Researcher: What is the target?

Modeller: An archaeal protein from a Candidatus Bathyarchaeota organism, annotated with a Barnase-EndoU-ColicinE5/D-RelE-like nuclease domain. The site spans helices, strands and their connecting loops. All structures and binding effects here are computed, with no experiment behind them.

Researcher: The target sequence is MEGCDEFTVSDNVVKHVFKRHRDWVNMIGLRSVEDVKTFMMDVLKRPDEVYRDNFNGNIRYFLRRISDDYWLCVITVGSEARTAYLINQKKYSRYRVARWL

The starting nanobody, numbered sequentially, is QVQLQESGGGLVQPGGSLRLSCAASGRISGNYLMSWFRQAPGKEREFVATALGSGDRAFYADSVQGRFTVSRDNAKNTVYLQMNSLKPEDTAVYYCAIVDIGPDLSYEKYWGQGTQVTVSS

Computed backbone of the complex, before any changes:
Amino acid sequence: MEGCDEFTVSDNVVKHVFKRHRDWVNMIGLRSVEDVKTFMMDVLKRPDEVYRDNFNGNIRYFLRRISDDYWLCVITVGSEARTAYLINQKKYSRYRVARWL
Amino acid sequence: QVQLQESGGGLVQPGGSLRLSCAASGRISGNYLMSWFRQAPGKEREFVATALGSGDRAFYADSVQGRFTVSRDNAKNTVYLQMNSLKPEDTAVYYCAIVDIGPDLSYEKYWGQGTQVTVSS
């Protein structure tokens, strides 16, 4: 617990997620900044898969599978979360080929 | 149309355990999330746990991490919440929810009626 990777999920990032990627937040039923931070931090600390961007090595994609066909993806630059959104199977397959190492 | 029925609530002493069940009936696609929420008197409904996929993957609120375990039985369309080391702060009406995910991330959300959990000395 202590001494693990220190990730940051700021209030501004959570507001961005509420504004731009509201579908997964509403789907799960989260209504507070704290709950969204908890979900995003859980993905960062316990991902199913982690990929590095093939163009910018400081960018990482942390994936947590939420259903048979969907992953919640949290994107970081360094240790700072920048966004979170859902990836369906089609987008996952495209990213595996075209975006991830 | 999906109907949800919660059961297993009750009165328990601090440190005790309860197991909640939520059975779903009706039409559900194969692509859905099953979750638990709770609402204490005078507070807003809060997230507790979500059971993911066909395995034992889950998300938990920080307040219940390590004490509660969610699981699902896809053959029975049933989600369970094992609540251990219960505290007075866990007193609430617990609601089951299903999010039935359609194409293009459309979805339908269904709620149960709730089951009361009371943790008191």
């Amino acid at each position: 617990m202590e001494g693990c990777d220190e990730f940051t999920v700021s209030d501004n990032v959570v507001k961005h997620v509420f504004k731009r990627h509201r579908d997964w937040v509403n789907m799960i039923g989260l209504r507070s900044v704290e709950d969204v931070k908890t979900f995003m931090m859980d993905v960062l600390k316990r991902p199913d898969e982690v990929y590095r961007d093939n163009f910018n090595g400081n960018i990482r994609y942390f994936l947590r599978r939420i259903s048979d066909d969907y992953w919640l993806c949290v994107i970081t630059v360094g240790s700072e979360a920048r966004t979170a959104y859902l990836i369906n199977q089609k987008k996952y397959s495209r990213y595996r080929v075209a975006r991830w190492l | 149309q999906v109907q949800l029925q919660e059961s297993g609530g009750g009165l328990v002493q601090p440190g005790g355990s309860l197991r909640l069940s939520c059975a779903a009936s009706g039409r559900i696609s194969g692509n859905y999330l099953m979750s638990w929420f709770r609402q204490a008197p005078g507070k807003e409904r809060e997230f507790v746990a979500t059971a993911l996929g066909s395995g034992d993957r889950a998300f938990y609120a920080d307040s219940v991490q390590g004490r509660f375990t969610v699981s699902r039985d896809n053959a029975k369309n049933t989600v369970y919440l094992q609540m251990n080391s219960l505290k007075p702060e866990d007193t609430a009406v617990y609601y089951c929810a299903i999010v039935d995910i359609g194409p293009d991330l459309s979805y339908e959300k269904y709620w149960g009626q709730g089951t009361q959990v009371t943790v008191s000395s």

What does L33H/L105N do?

Modeller: Computed binding goes down. Leucines in CDR1 and CDR3 turn polar, but neither design docks convincingly, so contacts cannot explain it. The start remains the template, our best design so far.

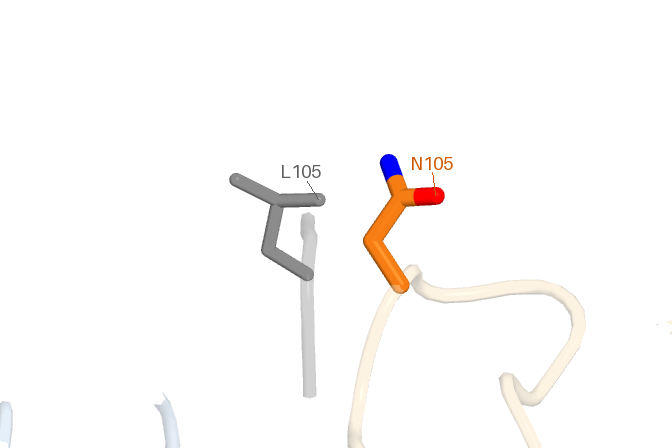
L105N, with the old binder overlaid on the new pose and no target residue near enough to draw; close-ups show old side chains gray, new ones orange and target residues blue. Each close-up shows one of several predicted models, with close polar atoms joined by dashes; the description keeps to bonds found in a majority of the models.

Researcher: And N31Y/L33E?

Modeller: It underperforms in silico. CDR1 gains a ring and a negative charge, again without a reliable pose to interpret. The template stands.

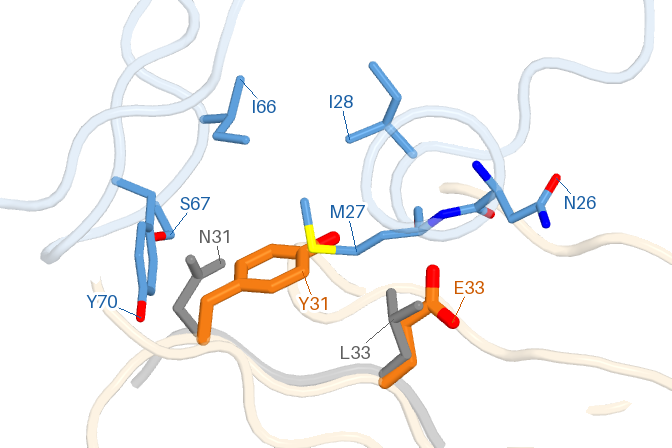
N31Y/L33E near target Met27, Ile66 and Tyr70, with the old binder overlaid on the new pose.

Researcher: What about K109R in CDR3?

Modeller: It is predicted to boost binding greatly. A well-defined pose appears, with Arg109 hydrogen-bonding to the backbone of target Asn26 and Met27. The charge is unchanged, so arginine's longer reach and extra hydrogen-bond donors probably matter. This becomes the template.

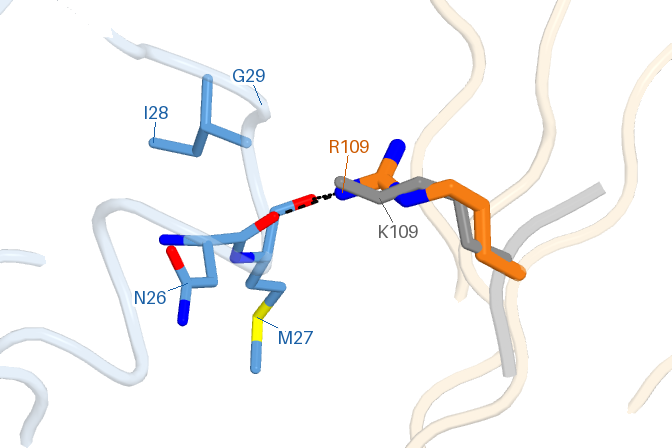
K109R beside target Asn26 and Met27.

Researcher: How does L52F/D56G fare in CDR2?

Modeller: It is expected to be a stronger binder, and both changes stay. Leu52 lay against target Phe39 and Arg64, whereas Phe52 meets Ile28, Phe39 and Ile66, a hydrophobic patch that plausibly suits a ring. Asp56 had no stable partner, and Gly56 only grazes target Arg65. This pair alone cannot show which change helps.

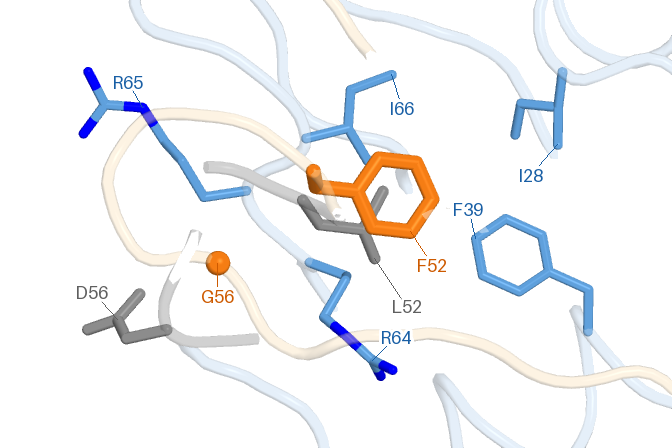
L52F/D56G with target Ile28, Phe39, Arg65 and Ile66.

Researcher: What happens with L105F?

Modeller: Computed binding holds about level, so the template keeps leucine. The ring still rests on target Tyr70 and Leu86 and also reaches Ile87 and Asn88, but the backbone hydrogen bond to Tyr70 disappears. Gain and loss may cancel.

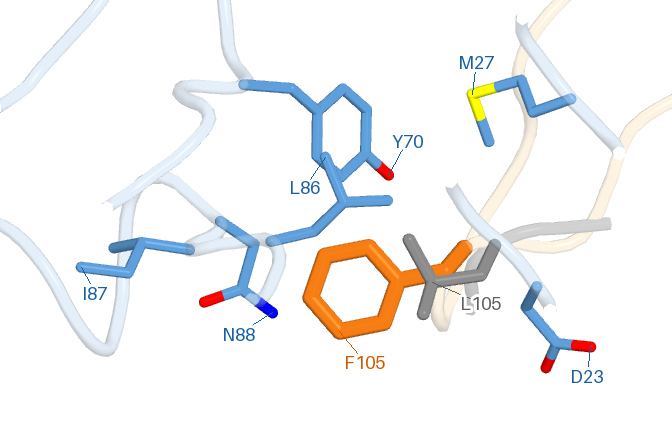
L105F near target Tyr70, Leu86, Ile87 and Asn88.

Researcher: And F59L/Y107D?

Modeller: That variant is far less likely to bind, by the model, and is dropped. Phe59 in CDR2 covered target Leu30, Thr38, Phe39 and Asp42, while Tyr107 in CDR3 leaned on target Met27. Without these rings, no dependable pose remains. Lost packing is the likely cause, though either change could be responsible.

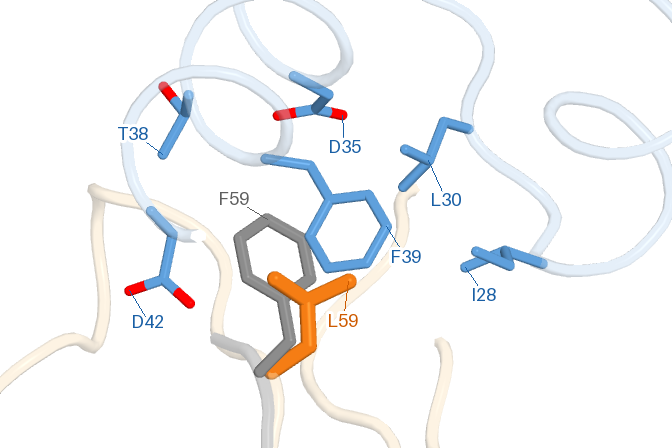
F59L overlaid on the earlier pose, near target Leu30, Thr38, Phe39 and Asp42.

Researcher: What does G30R/S54G give?

Modeller: Computed binding goes up, making this the template. Gly30 in CDR1 merely brushed target Asp68, but Arg30 forms salt bridges with Asp68 and Asp69. Gly54 in CDR2 gives up serine's hydrogen bonds to Asp68, and binder Asn31 settles against target Ser67 and Tyr70. Matching this acidic loop with a positive charge may outweigh the lost bonds, although neither change is isolated.

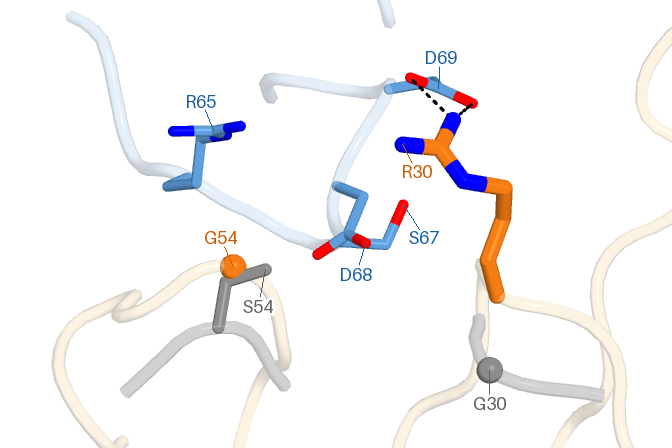
G30R/S54G by target Ser67, Asp68 and Asp69.

Researcher: How about A58L/L105F?

Modeller: Predicted binding is essentially unchanged, and so is the template. Phe105 again extends to target Ile87 and Asn88. In CDR2, Leu58 only skims target Asp42 and Arg64, losing alanine's backbone hydrogen bond to Arg64. The added bulk brings no evident net benefit.

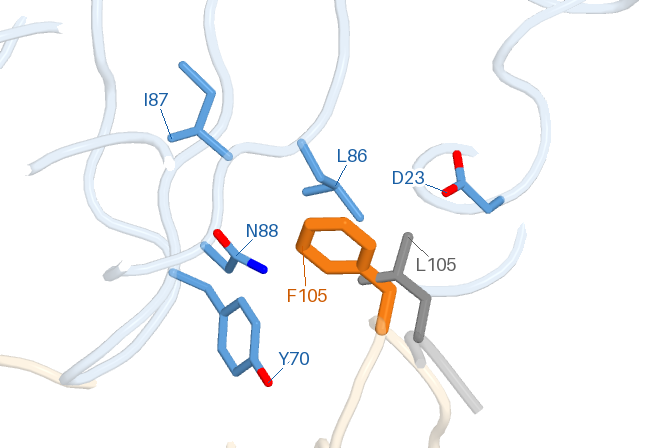
L105F with target Tyr70, Leu86, Ile87 and Asn88.

Researcher: And F52Y/L105G?

Modeller: It is predicted to diminish binding, so neither change stays. Tyr52 retains target Phe39 and Ile66 but loses Ile28, and binder Gly53 loses its backbone hydrogen bond to Ile66. Gly105 trades packing on target Tyr70 and Leu86 for a backbone bond to Tyr70. A hydroxyl in a hydrophobic patch could be costly, as could removing the leucine side chain.

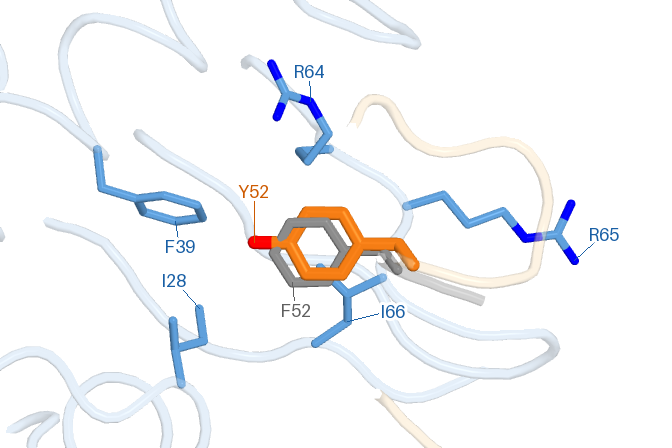
F52Y near target Ile28, Phe39 and Ile66.

Researcher: What comes of R30Y/N31V?

Modeller: Computed binding goes down sharply, and the template stands. Arg30 supplied the salt bridges, while Asn31 hydrogen-bonded to target Ser67, Asp69 and the loop's backbone. Tyrosine has no charge and valine's side chain cannot hydrogen-bond, which together may explain why the pose becomes uncertain.

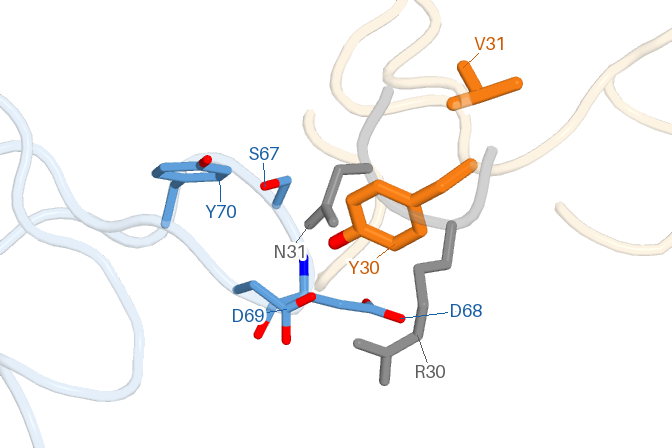
R30Y/N31V overlaid on the earlier pose, beside target Ser67, Asp68, Asp69 and Tyr70.

Researcher: What about F52L by itself?

Modeller: It is expected to be a weaker binder, so Phe52 stays. Leucine touches target Arg64 and Ile66 but lets go of Ile28 and Phe39. This reversal isolates position 52 and suggests the ring contributed to the earlier L52F/D56G gain.

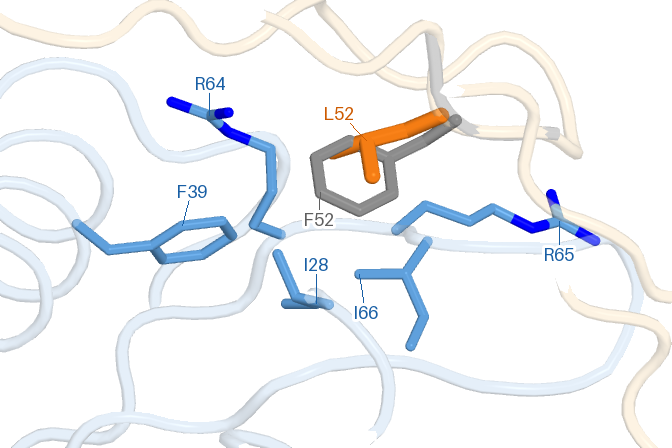
F52L among target Ile28, Phe39, Arg64 and Ile66.

Researcher: And Y32N/L33F in CDR1?

Modeller: This variant outperforms the template in silico and replaces it. Leu33 made only glancing contact with target Met27 and Ile66, whereas Phe33 sits against Met27 and Ile28. Asn32, like the tyrosine before it, hardly meets target Ile66 and Ser67. Fuller hydrophobic coverage is a plausible reason, but the changes come together, and binder Phe52 also gains contact with target Arg64.

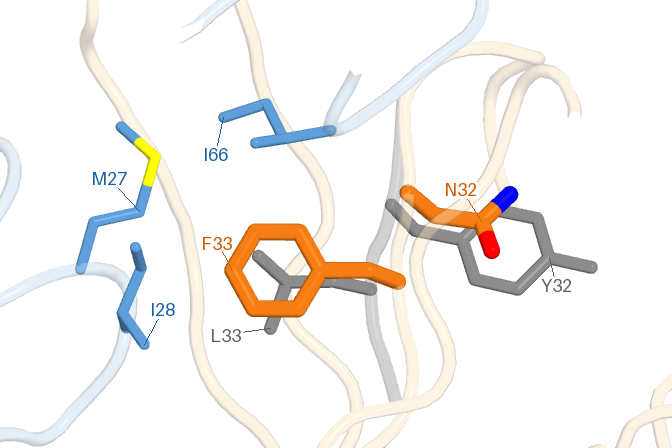
Y32N/L33F near target Met27, Ile28 and Ile66.

Researcher: How does R30H/G54E do?

Modeller: It is less likely to bind, by the model, and is set aside. His30 still lies against target Asp68, but a hydrogen bond to Asp69 replaces the salt bridges. Glu54 brings a negative charge near Asp68 while scarcely touching it. Both changes probably worsen the charge match to this loop.

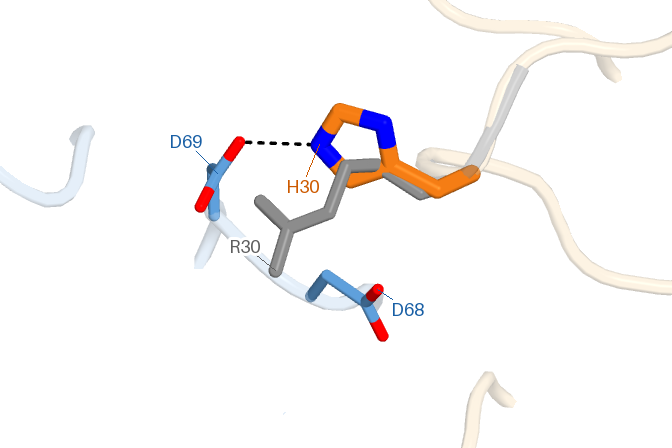
R30H beside target Asp68 and Asp69.

Researcher: And F52L/F59N?

Modeller: It is predicted to diminish binding severely, leaving the template in place. Leu52 again loses target Ile28 and Phe39. Asn59 keeps Phe39 and hydrogen-bonds to target Asp42 and Arg64, but no longer covers Thr38. Binder Arg57 swaps backbone bonds for a salt bridge to target Asp48. The drop exceeds that of F52L alone, on an earlier template, suggesting that new polar bonds cannot replace the ring at 59.

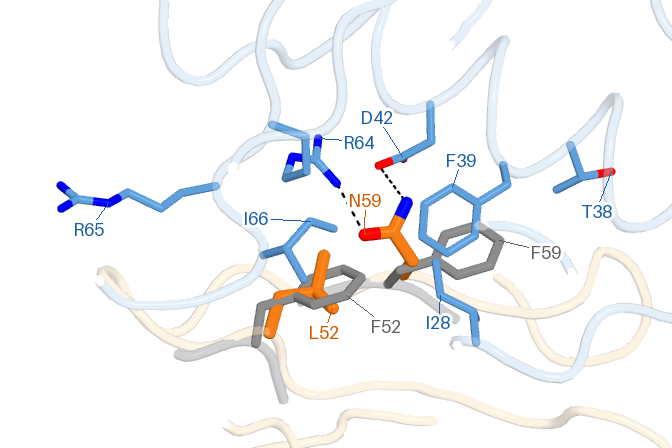
F52L/F59N with target Ile28, Thr38, Phe39, Asp42 and Arg64.

Researcher: What does G102L/Y107F do in CDR3?

Modeller: Computed binding barely moves, and the template is retained. Leu102 loses glycine's backbone hydrogen bond to target Tyr70, and binder Leu105 slips off target Leu86. Phe107 keeps target Met27 and adds Asn26, so the tyrosine hydroxyl looks dispensable, though the changes may offset each other.

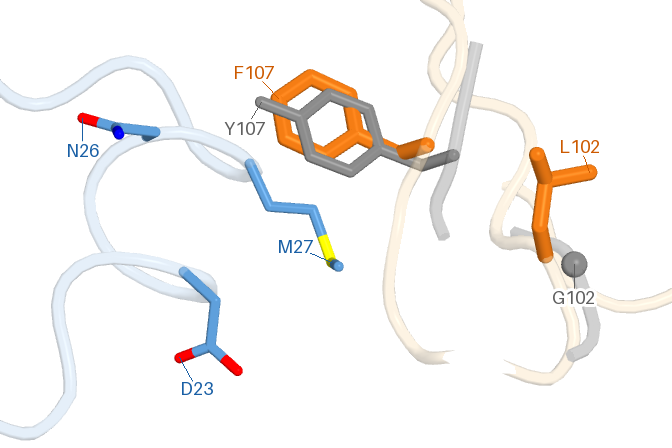
G102L/Y107F near target Asp23, Asn26 and Met27.

Researcher: And F52V?

Modeller: It underperforms in silico and is dropped. Valine reaches only target Ile66, abandoning Ile28, Phe39 and Arg64. Binder Phe33 and Phe47 pick up contacts with target Ile66 and Phe39 respectively, apparently too little to compensate.

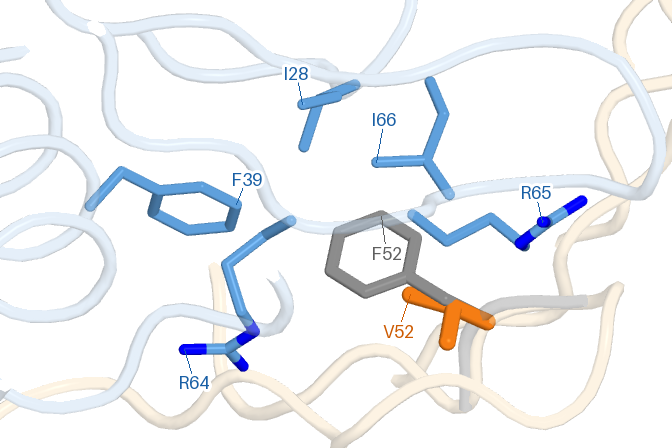
F52V among target Ile28, Phe39, Arg64 and Ile66.

Researcher: Which design is best overall?

Modeller: The one carrying G30R/Y32N/L33F/L52F/S54G/D56G/K109R. It has a confidently modelled interface and is expected to be a far stronger binder than the start.

Its sequence is QVQLQESGGGLVQPGGSLRLSCAASGRISRNNFMSWFRQAPGKEREFVATAFGGGGRAFYADSVQGRFTVSRDNAKNTVYLQMNSLKPEDTAVYYCAIVDIGPDLSYERYWGQGTQVTVSS

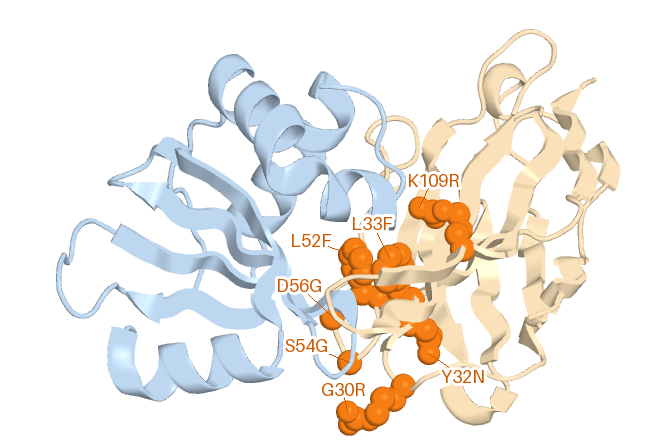
The final complex, with the target pale blue, the binder pale orange and side chains that differ from the start as orange spheres.

Researcher: So what does this target want from a binder?

Modeller: The predictions favor aromatic cover for its hydrophobic surface, bordered by polar anchors. The clearest single-change evidence supports binder Arg109, bonding to the backbone of target Asn26 and Met27, and binder Phe52, spanning target Ile28, Phe39 and Ile66.

Paired changes support binder Phe59 over target Thr38 and Phe39, Phe33 against target Met27 and Ile28, and a ring at 107 on Met27. For the target's Asp68 and Asp69 loop, they favor a positive Arg30 and a hydrogen-bonding Asn31. Leucine suffices at binder position 105, against target Tyr70 and Leu86.

The predictions argue against smaller side chains at 52 and, less directly, against losing the ring at 59, stripping CDR1 of its polar anchors or placing negative charge beside the acidic loop. Extra bulk at 58, 102 or 105 shows no predicted gain in these variants.